The starting design was a 119-residue nanobody against a cyclic nucleotide-binding domain-containing protein from Cyanobacteriota.

Target: MNALDTMRALASKGEVLQIPAGQLIFSSGETGDCMFGVLEGSVELSWNEETGHEIIQAGDVFGAGALVTPEHRRYGNAKAISDCQLLMMNREKFLFAVQESPMFAIELLGSIDQRLRQLKDCTKVS

Starting nanobody: QVQLQESGGGLVQAGGSLRLSCAASGSIDSVNSMGWYRQAPGKLRELVAAITRGGITDYADSVKGRFTISRDNAKNTVYLQMNSLKAEDTAVYYCNALVKPEERYRIYWGQGTQVTVSS

Modelled complex:
Amino acid sequence: MNALDTMRALASKGEVLQIPAGQLIFSSGETGDCMFGVLEGSVELSWNEETGHEIIQAGDVFGAGALVTPEHRRYGNAKAISDCQLLMMNREKFLFAVQESPMFAIELLGSIDQRLRQLKDCTKVS
Amino acid sequence: QVQLQESGGGLVQAGGSLRLSCAASGSIDSVNSMGWYRQAPGKLRELVAAITRGGITDYADSVKGRFTISRDNAKNTVYLQMNSLKAEDTAVYYCNALVKPEERYRIYWGQGTQVTVSS
């Protein structure tokens, strides 16, 4: 069970967003009030004037930073690089999911840690 | 509800210019991003240009330097200035908008406007 599976299990029908390739989903500095799960397709996250980027594949999640930081702002840009189906979870449902299924928080931390490890592997250490 | 209305399409000679407009109307708190897509007969719909509320733009490689997207946030309208048109630009052009009403993101599409480039 991963974070996306938990989002799917807790989501209301009709919370799936169809996004065509090339669509800009959000931009750095915008207020964010939801996170996303990638059901189909791929999303590119970018930051630092596009010098950093990361591809989020189907089966993973993104956008939780705006839900957990005090500023509730997007750190980077998100763009669909293929046709996507995205599952949305707003902040209220996110907090409910954490309260009612604490394993969701563990699953989300696991996903974030795996991605952090991948970014670390791409940089020089020491 | 949100509706998108494209205008400005038509027939133009190769090398000419057209300006497309797309106006969003209805119950809108904010338009997060807008874009232009095109579809020629027998081909898949493809991105032409997109613009965020903050003015960040993206373009298909095939139109860079020839097309310019812009928006008027007060009117919730996006424009596509198409210069140096080629026969390959012939297609139906669709506007879309990613809108964030109170509860959730939604994407809306216009009905499309025909652009035909003759030689």
């Amino acid at each position: 069970m991963n974070a996306l599976d938990t989002m799917r299990a807790l989501a209301s029908k009709g919370e799936v967003l169809q996004i065509p390739a090339g669509q800009l989903i959000f931009s750095s500095g915008e207020t964010g009030d939801c996170m996303f799960g990638v059901l189909e397709g791929s999303v590119e996250l970018s930051w630092n004037e596009e010098t950093g980027h990361e591809i989020i594949q189907a089966g993973d999640v993104f956008g939780a930073g705006a839900l957990v930081t005090p500023e509730h702002r997007r750190y980077g840009n998100a763009k669909a690089i293929s046709d996507c189906q995205l599952l949305m979870m707003n902040r209220e449902k996110f907090l409910f999911a954490v309260q009612e299924s604490p394993m969701f928080a563990i699953e989300l931390l696991g996903s974030i840690d795996q991605r952090l490890r991948q970014l670390k592997d791409c940089t020089k250490v020491s | 509800q949100v509706q998108l209305q494209e205008s400005g399409g038509g027939l133009v000679q190769a090398g000419g210019s057209l300006r497309l407009s797309c106006a969003a109307s209805g119950s809108i708190d904010s338009v997060n991003s807008m874009g232009w897509y095109r579809q020629a007969p027998g081909k898949l719909r493809e991105l032409v240009a997109a613009i965020t509320r903050g003015g960040i733009t993206d373009y298909a490689d095939s139109v860079k330097g020839r097309f310019t997207i812009s928006r008027d946030n007060a009117k919730n309208t996006v424009y596509l200035q198409m210069n140096s048109l080629k026969a390959e630009d012939t297609a139906v052009y669709y506007c879309n908008a990613l809108v964030k009403p109170e509860e959730r993101y939604r994407i809306y599409w216009g009905q499309g406007t025909q652009v035909t480039v003759s030689s």

Every structure and binding effect here came from computation rather than experiment. Numbering is sequential along each chain, not an antibody scheme.

The nanobody sat against the target's loop around Pro20 to Ile25, using all three CDRs and framework residues Tyr37, Leu47 and Trp109. CDR3 also reached the target's strand residues Leu17, Cys34 and Met88, while CDR2 made a salt bridge to target Lys79.

## Design 1

Lys100Ile replaced a CDR3 lysine that lay against target Asp33 in a salt bridge. Predicted binding weakened relative to the start. No reliable pose emerged, but losing the charge pair was the likely cost.

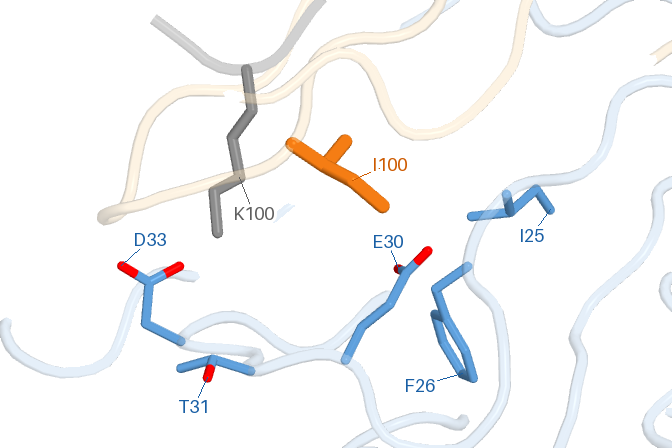
Lys100Ile, with the old side chain gray, the new one orange, and target residues including Glu30 and Asp33 blue. These views use one predicted model apiece and draw its polar contacts as dashes; only those that persist from model to model count as bonds in the text.

## Design 2

Asn32Ser shortened a CDR1 residue that hydrogen-bonded to the backbone of target Ile25. With this swap, binding was expected to be comparable, so the start remained the current lead. The serine only grazed target Ile25 and Glu30, suggesting that the bond was dispensable.

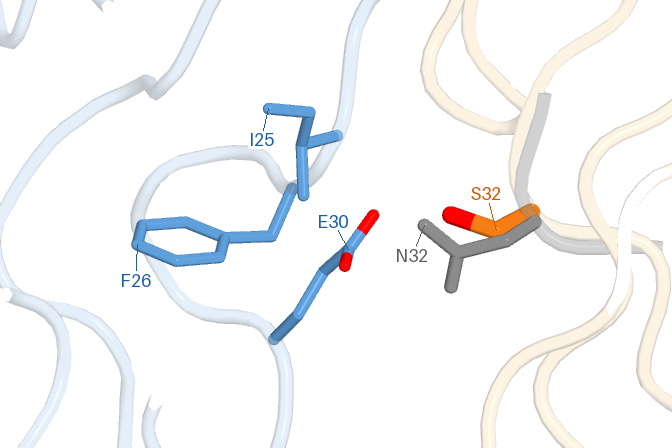
Asn32Ser beside target Ile25, Phe26 and Glu30.

## Design 3

Ser33Gly removed a CDR1 side chain that rested on target Leu24, at a position hydrogen-bonded to that residue's backbone and to target Gln23. Modelled affinity slipped. The pose became uncertain, though glycine's lack of a hydroxyl offered a plausible cause.

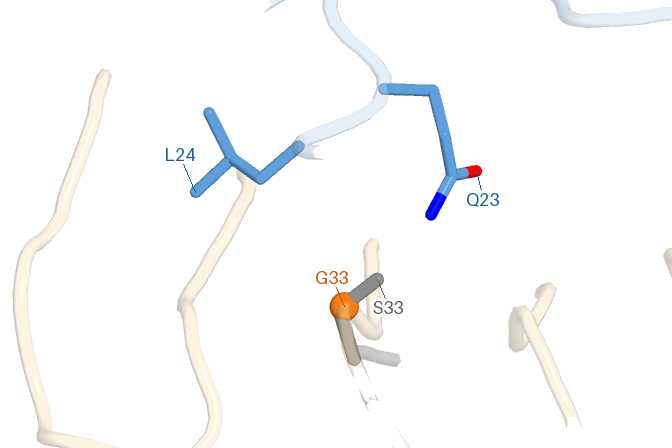
Ser33Gly with target Gln23 and Leu24.

## Design 4

Lys100Leu, Tyr105Phe and Ile107Asp came together in CDR3. On the target, the lysine had paired with Asp33, the tyrosine had covered Leu17, Cys34, Phe36 and Met88, and the isoleucine had touched Leu17 and Pro20. The combination produced far weaker predicted binding, with no trustworthy pose. Losing a salt bridge and putting charge against a hydrophobic patch could both have hurt, but the swaps' shares could not be separated.

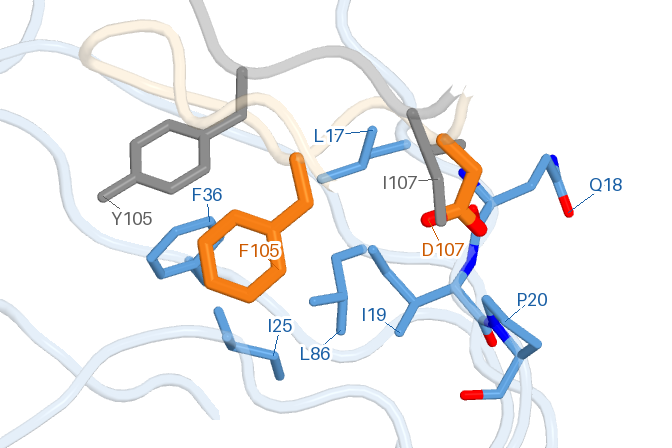
Tyr105Phe and Ile107Asp laid onto the earlier pose, with target Leu17, Pro20 and Phe36.

## Design 5

Ile51Asp put a charge at a CDR2 position that only brushed target Leu24. Against the current lead, it greatly weakened the computed association. The binder could not be placed reliably. This position usually faces a nanobody's core, so aspartate may have unsettled CDR2 from within.

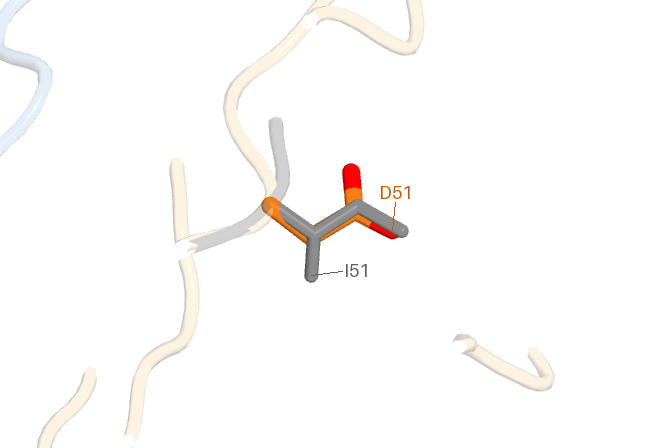
Ile51Asp laid onto the earlier pose, with no target residue close enough to draw.

## Design 6

Arg104His changed a CDR3 residue that hydrogen-bonded to the target's Gly14 backbone and leaned on its Met88. The binding prediction was essentially unchanged, and arginine stayed. Histidine settled against target Gly14 and Glu15, perhaps compensating for the lost contacts.

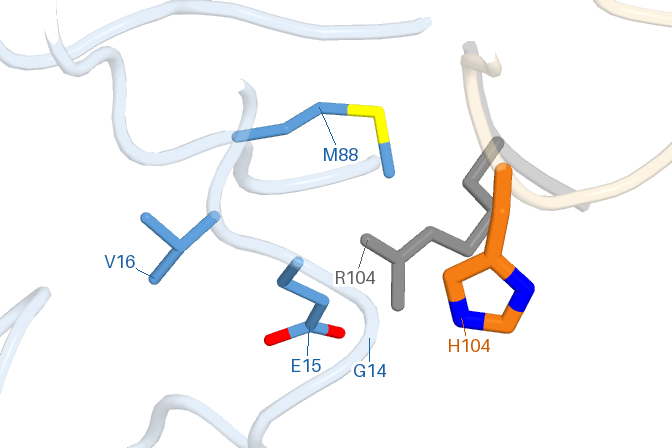
Arg104His near target Gly14, Glu15 and Met88.

## Design 7

Ile56Leu in CDR2 accompanied Arg106Gln and Ile107Val in CDR3. Ile56 had skimmed target Leu24, Ser27 and Asn77, Arg106 had grazed target Leu17, and Ile107 had rested on target Leu17 and Pro20. Binding was expected to be better, and this became the current lead.

Leu56 now sat firmly against target Ser27 and Asn77. Gln106 remained peripheral, and Val107 only brushed target Gln18 and Ile19. Closer CDR2 packing may have helped, although no swap was tested alone.

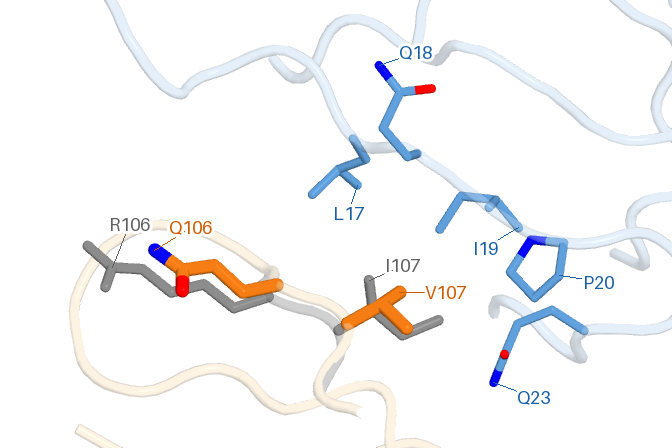
Ile107Val and Arg106Gln alongside target Leu17, Gln18, Ile19 and Pro20.

## Design 8

Ile51Phe enlarged the CDR2 residue at the fringe of target Leu24. Predicted affinity was preserved, and the current lead stood. Phenylalanine made equally little contact. Taken with the aspartate result, this suggested that the position needed hydrophobic character more than a particular shape.

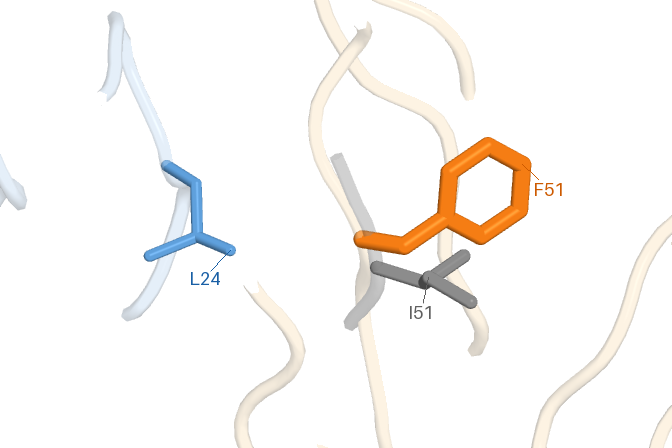
Ile51Phe with target Leu24.

## Design 9

Ala50Ser added a hydroxyl to a CDR2 residue resting on target Leu24. It produced tighter modelled binding and was carried forward.

Serine kept that packing and hydrogen-bonded to the same leucine's backbone, probably gaining a polar partner for little added bulk. Nearby, binder Tyr37 bonded to the target's Pro20 backbone, and binder Thr52 and Leu56 met target Phe26 and Leu24, respectively. In exchange, binder Asn32 and Leu98 lost their hold on target Ile25, and binder Ser33 its packing against target Leu24.

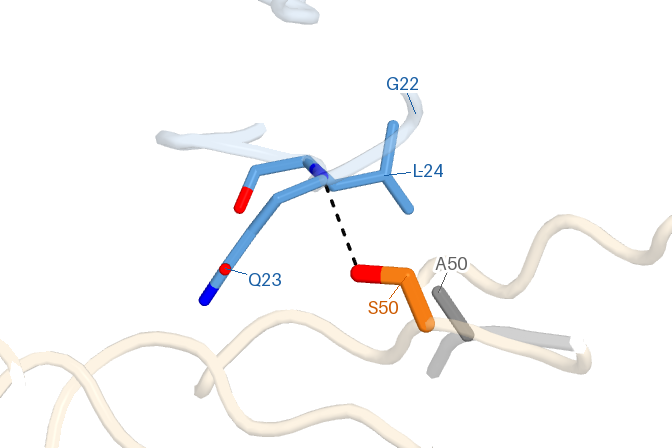
Ala50Ser beside target Gly22, Gln23 and Leu24.

## Design 10

Thr57Leu altered a CDR2 residue that scarcely reached target Leu24. Relative to the current lead, it sharply weakened the predicted association. Leucine was equally peripheral, but binder Ser50 and Tyr37 lost their new backbone bonds, and binder Thr52 left target Phe26. The damage looked indirect, perhaps through a shift in CDR2.

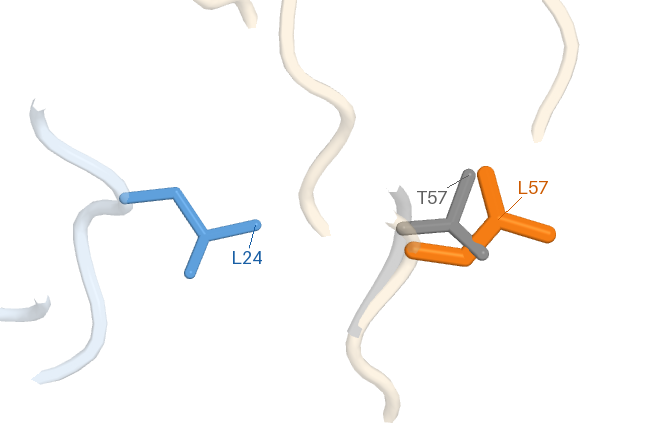
Thr57Leu with target Leu24.

## Design 11

Met34Ser, Ser50Met and Leu98Gly spanned the binder's CDRs. Met34 had grazed target Gln23, Ser50 had gripped target Leu24, and Leu98 had lain against target Leu17. Computed binding fell far below the current lead's, and no dependable pose remained. Crowding at position 50, lost packing at 98 or a disturbed core at 34 could each have contributed.

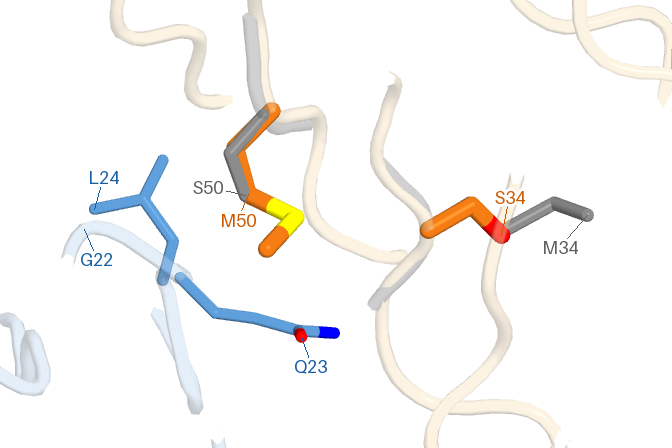
Ser50Met and Met34Ser laid onto the earlier pose, with target Gly22, Gln23 and Leu24.

## Design 12

Ser33Asp replaced the CDR1 serine bonded to the target's Gln23 and Leu24 backbone. Binding was expected to be much poorer. The pose was unresolved, but a larger, charged group probably fitted badly so close to the target's backbone. With glycine also disfavored, the site appeared to want a small, neutral hydrogen-bonding group.

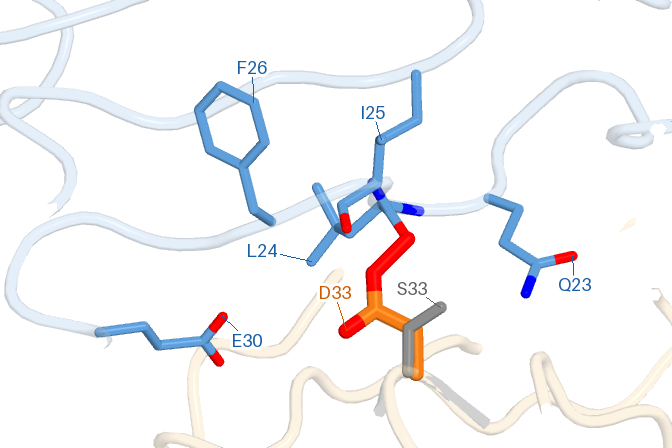
Ser33Asp near target Gln23, Leu24 and Glu30.

## Design 13

Tyr105Asp removed a CDR3 ring that covered target Leu17, Asp33, Cys34 and Met88 and hydrogen-bonded to that aspartate. Predicted affinity dropped. The new side chain found no lasting contact, presumably being too short and polar for the patch, and possibly repelled by target Asp33.

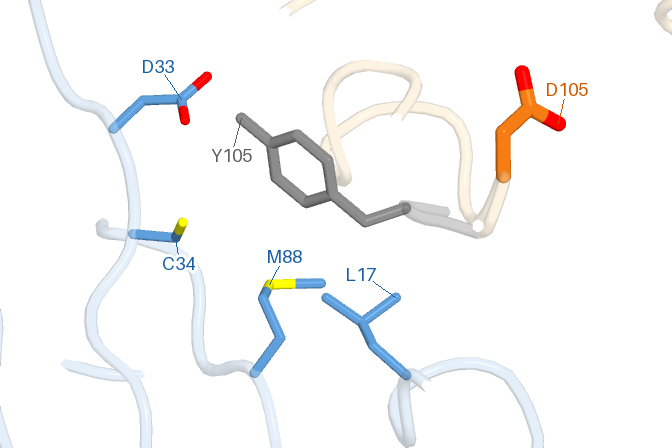
Tyr105Asp with target Leu17, Asp33, Cys34 and Met88.

## Design 14

Pro101Val changed a CDR3 residue with no consistent target contact. It gave tighter predicted binding and became the current lead. Valine did not engage the target either, but binder Arg104 traded packing against target Gly14 for a hydrogen bond to the target's Lys13 backbone. Removing proline's constraint may have let the loop settle differently.

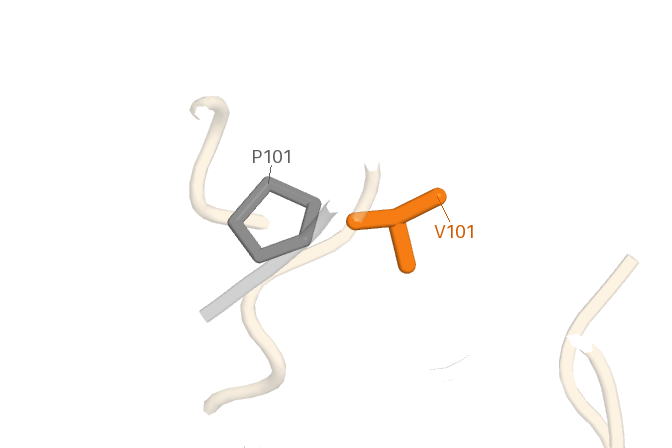
Pro101Val, with no target residue near enough to show.

## Design 15

Tyr105Leu put an aliphatic side chain where the ring had met target Leu17, Asp33, Cys34 and Met88. It did not appreciably alter the modelled association, and tyrosine stayed. Leucine nestled against target Leu17 and Phe36, while binder Gln106 bonded to the target's Val16 backbone and binder Val107 reached target Pro20. Hydrophobic coverage seemed more important than the tyrosine's hydrogen bond.

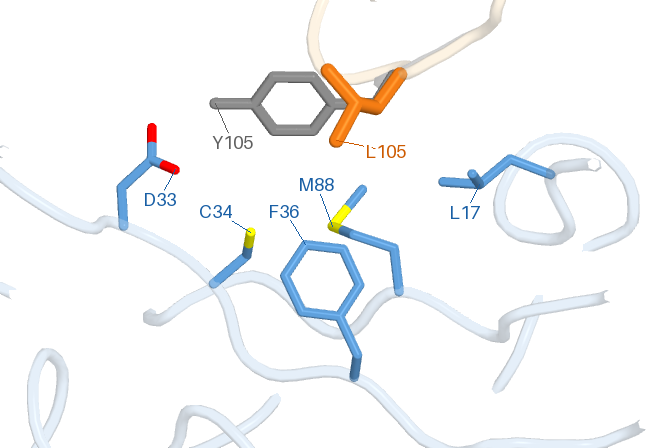
Tyr105Leu with target Leu17, Cys34, Phe36 and Met88.

## Design 16

Asp58Asn neutralized a CDR2 residue that touched target Leu24 and formed the salt bridge to target Lys79. Predicted binding stayed level, and the swap was not kept. Asparagine contacted both residues and hydrogen-bonded to the target's Gly22 backbone, which may have offset the lost charge pair.

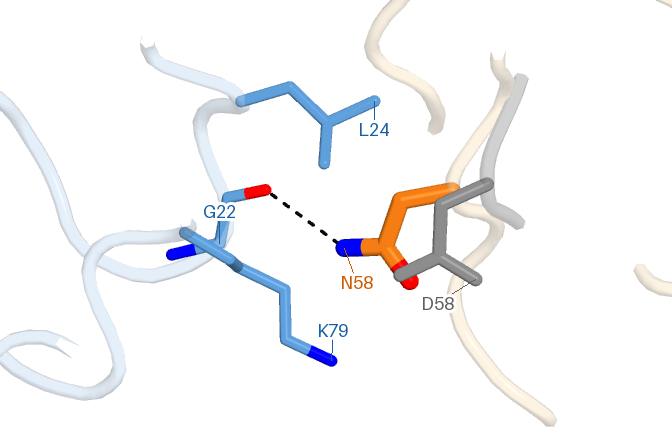
Asp58Asn among target Gly22, Leu24 and Lys79.

## Design 17

Gly54Pro replaced a CDR2 glycine whose backbone hydrogen-bonded to target Glu30. Binding was expected to be similar, so glycine remained. Proline, which lacks an amide hydrogen, rested against the glutamate instead. Binder Thr52 lost its bond to that glutamate while binder Asn32 gained one, apparently an even exchange overall.

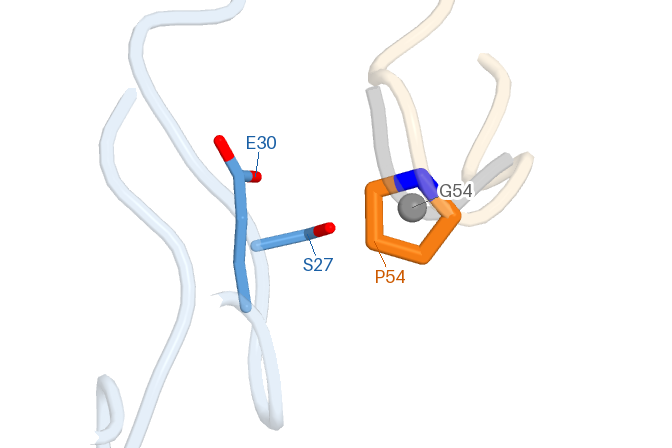
Gly54Pro beside target Ser27 and Glu30.

## What the predictions favored

Design 14 was best overall, carrying Ala50Ser, Ile56Leu, Pro101Val, Arg106Gln and Ile107Val. It had a confidently modelled interface and was predicted to bind far better than the start.

Final nanobody: QVQLQESGGGLVQAGGSLRLSCAASGSIDSVNSMGWYRQAPGKLRELVASITRGGLTDYADSVKGRFTISRDNAKNTVYLQMNSLKAEDTAVYYCNALVKVEERYQVYWGQGTQVTVSS

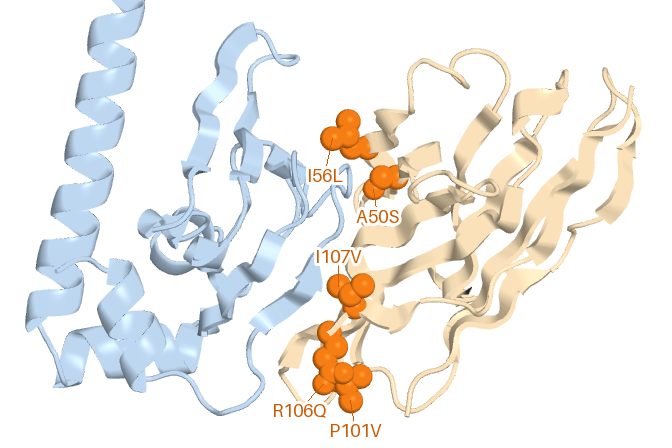
The final complex, with the target pale blue, the binder pale orange and side chains differing from the start as orange spheres.

The predictions favored a binder that hydrogen-bonded along the target's Pro20 to Leu24 loop, largely to its backbone. Small hydroxyl side chains at binder positions 33 and 50 suited that job, supported by Tyr37 and Asn96. The binder's Leu47, Thr52, Leu56 and Trp109 supplied the surrounding packing. In CDR3, the preferred arrangement had a lysine at 100 facing target Asp33 and a large hydrophobic side chain, tyrosine or leucine, at 105 over target Leu17. Valine was favored over proline at 101.

Binder positions 32, 54, 58 and 104 each tolerated the one alternative tried. The predictions argued against aspartate at 33, 51 or 105, glycine at 33, isoleucine at 100 and leucine at 57. They also favored keeping 51 hydrophobic and 57 as threonine, even though both lay almost clear of the target.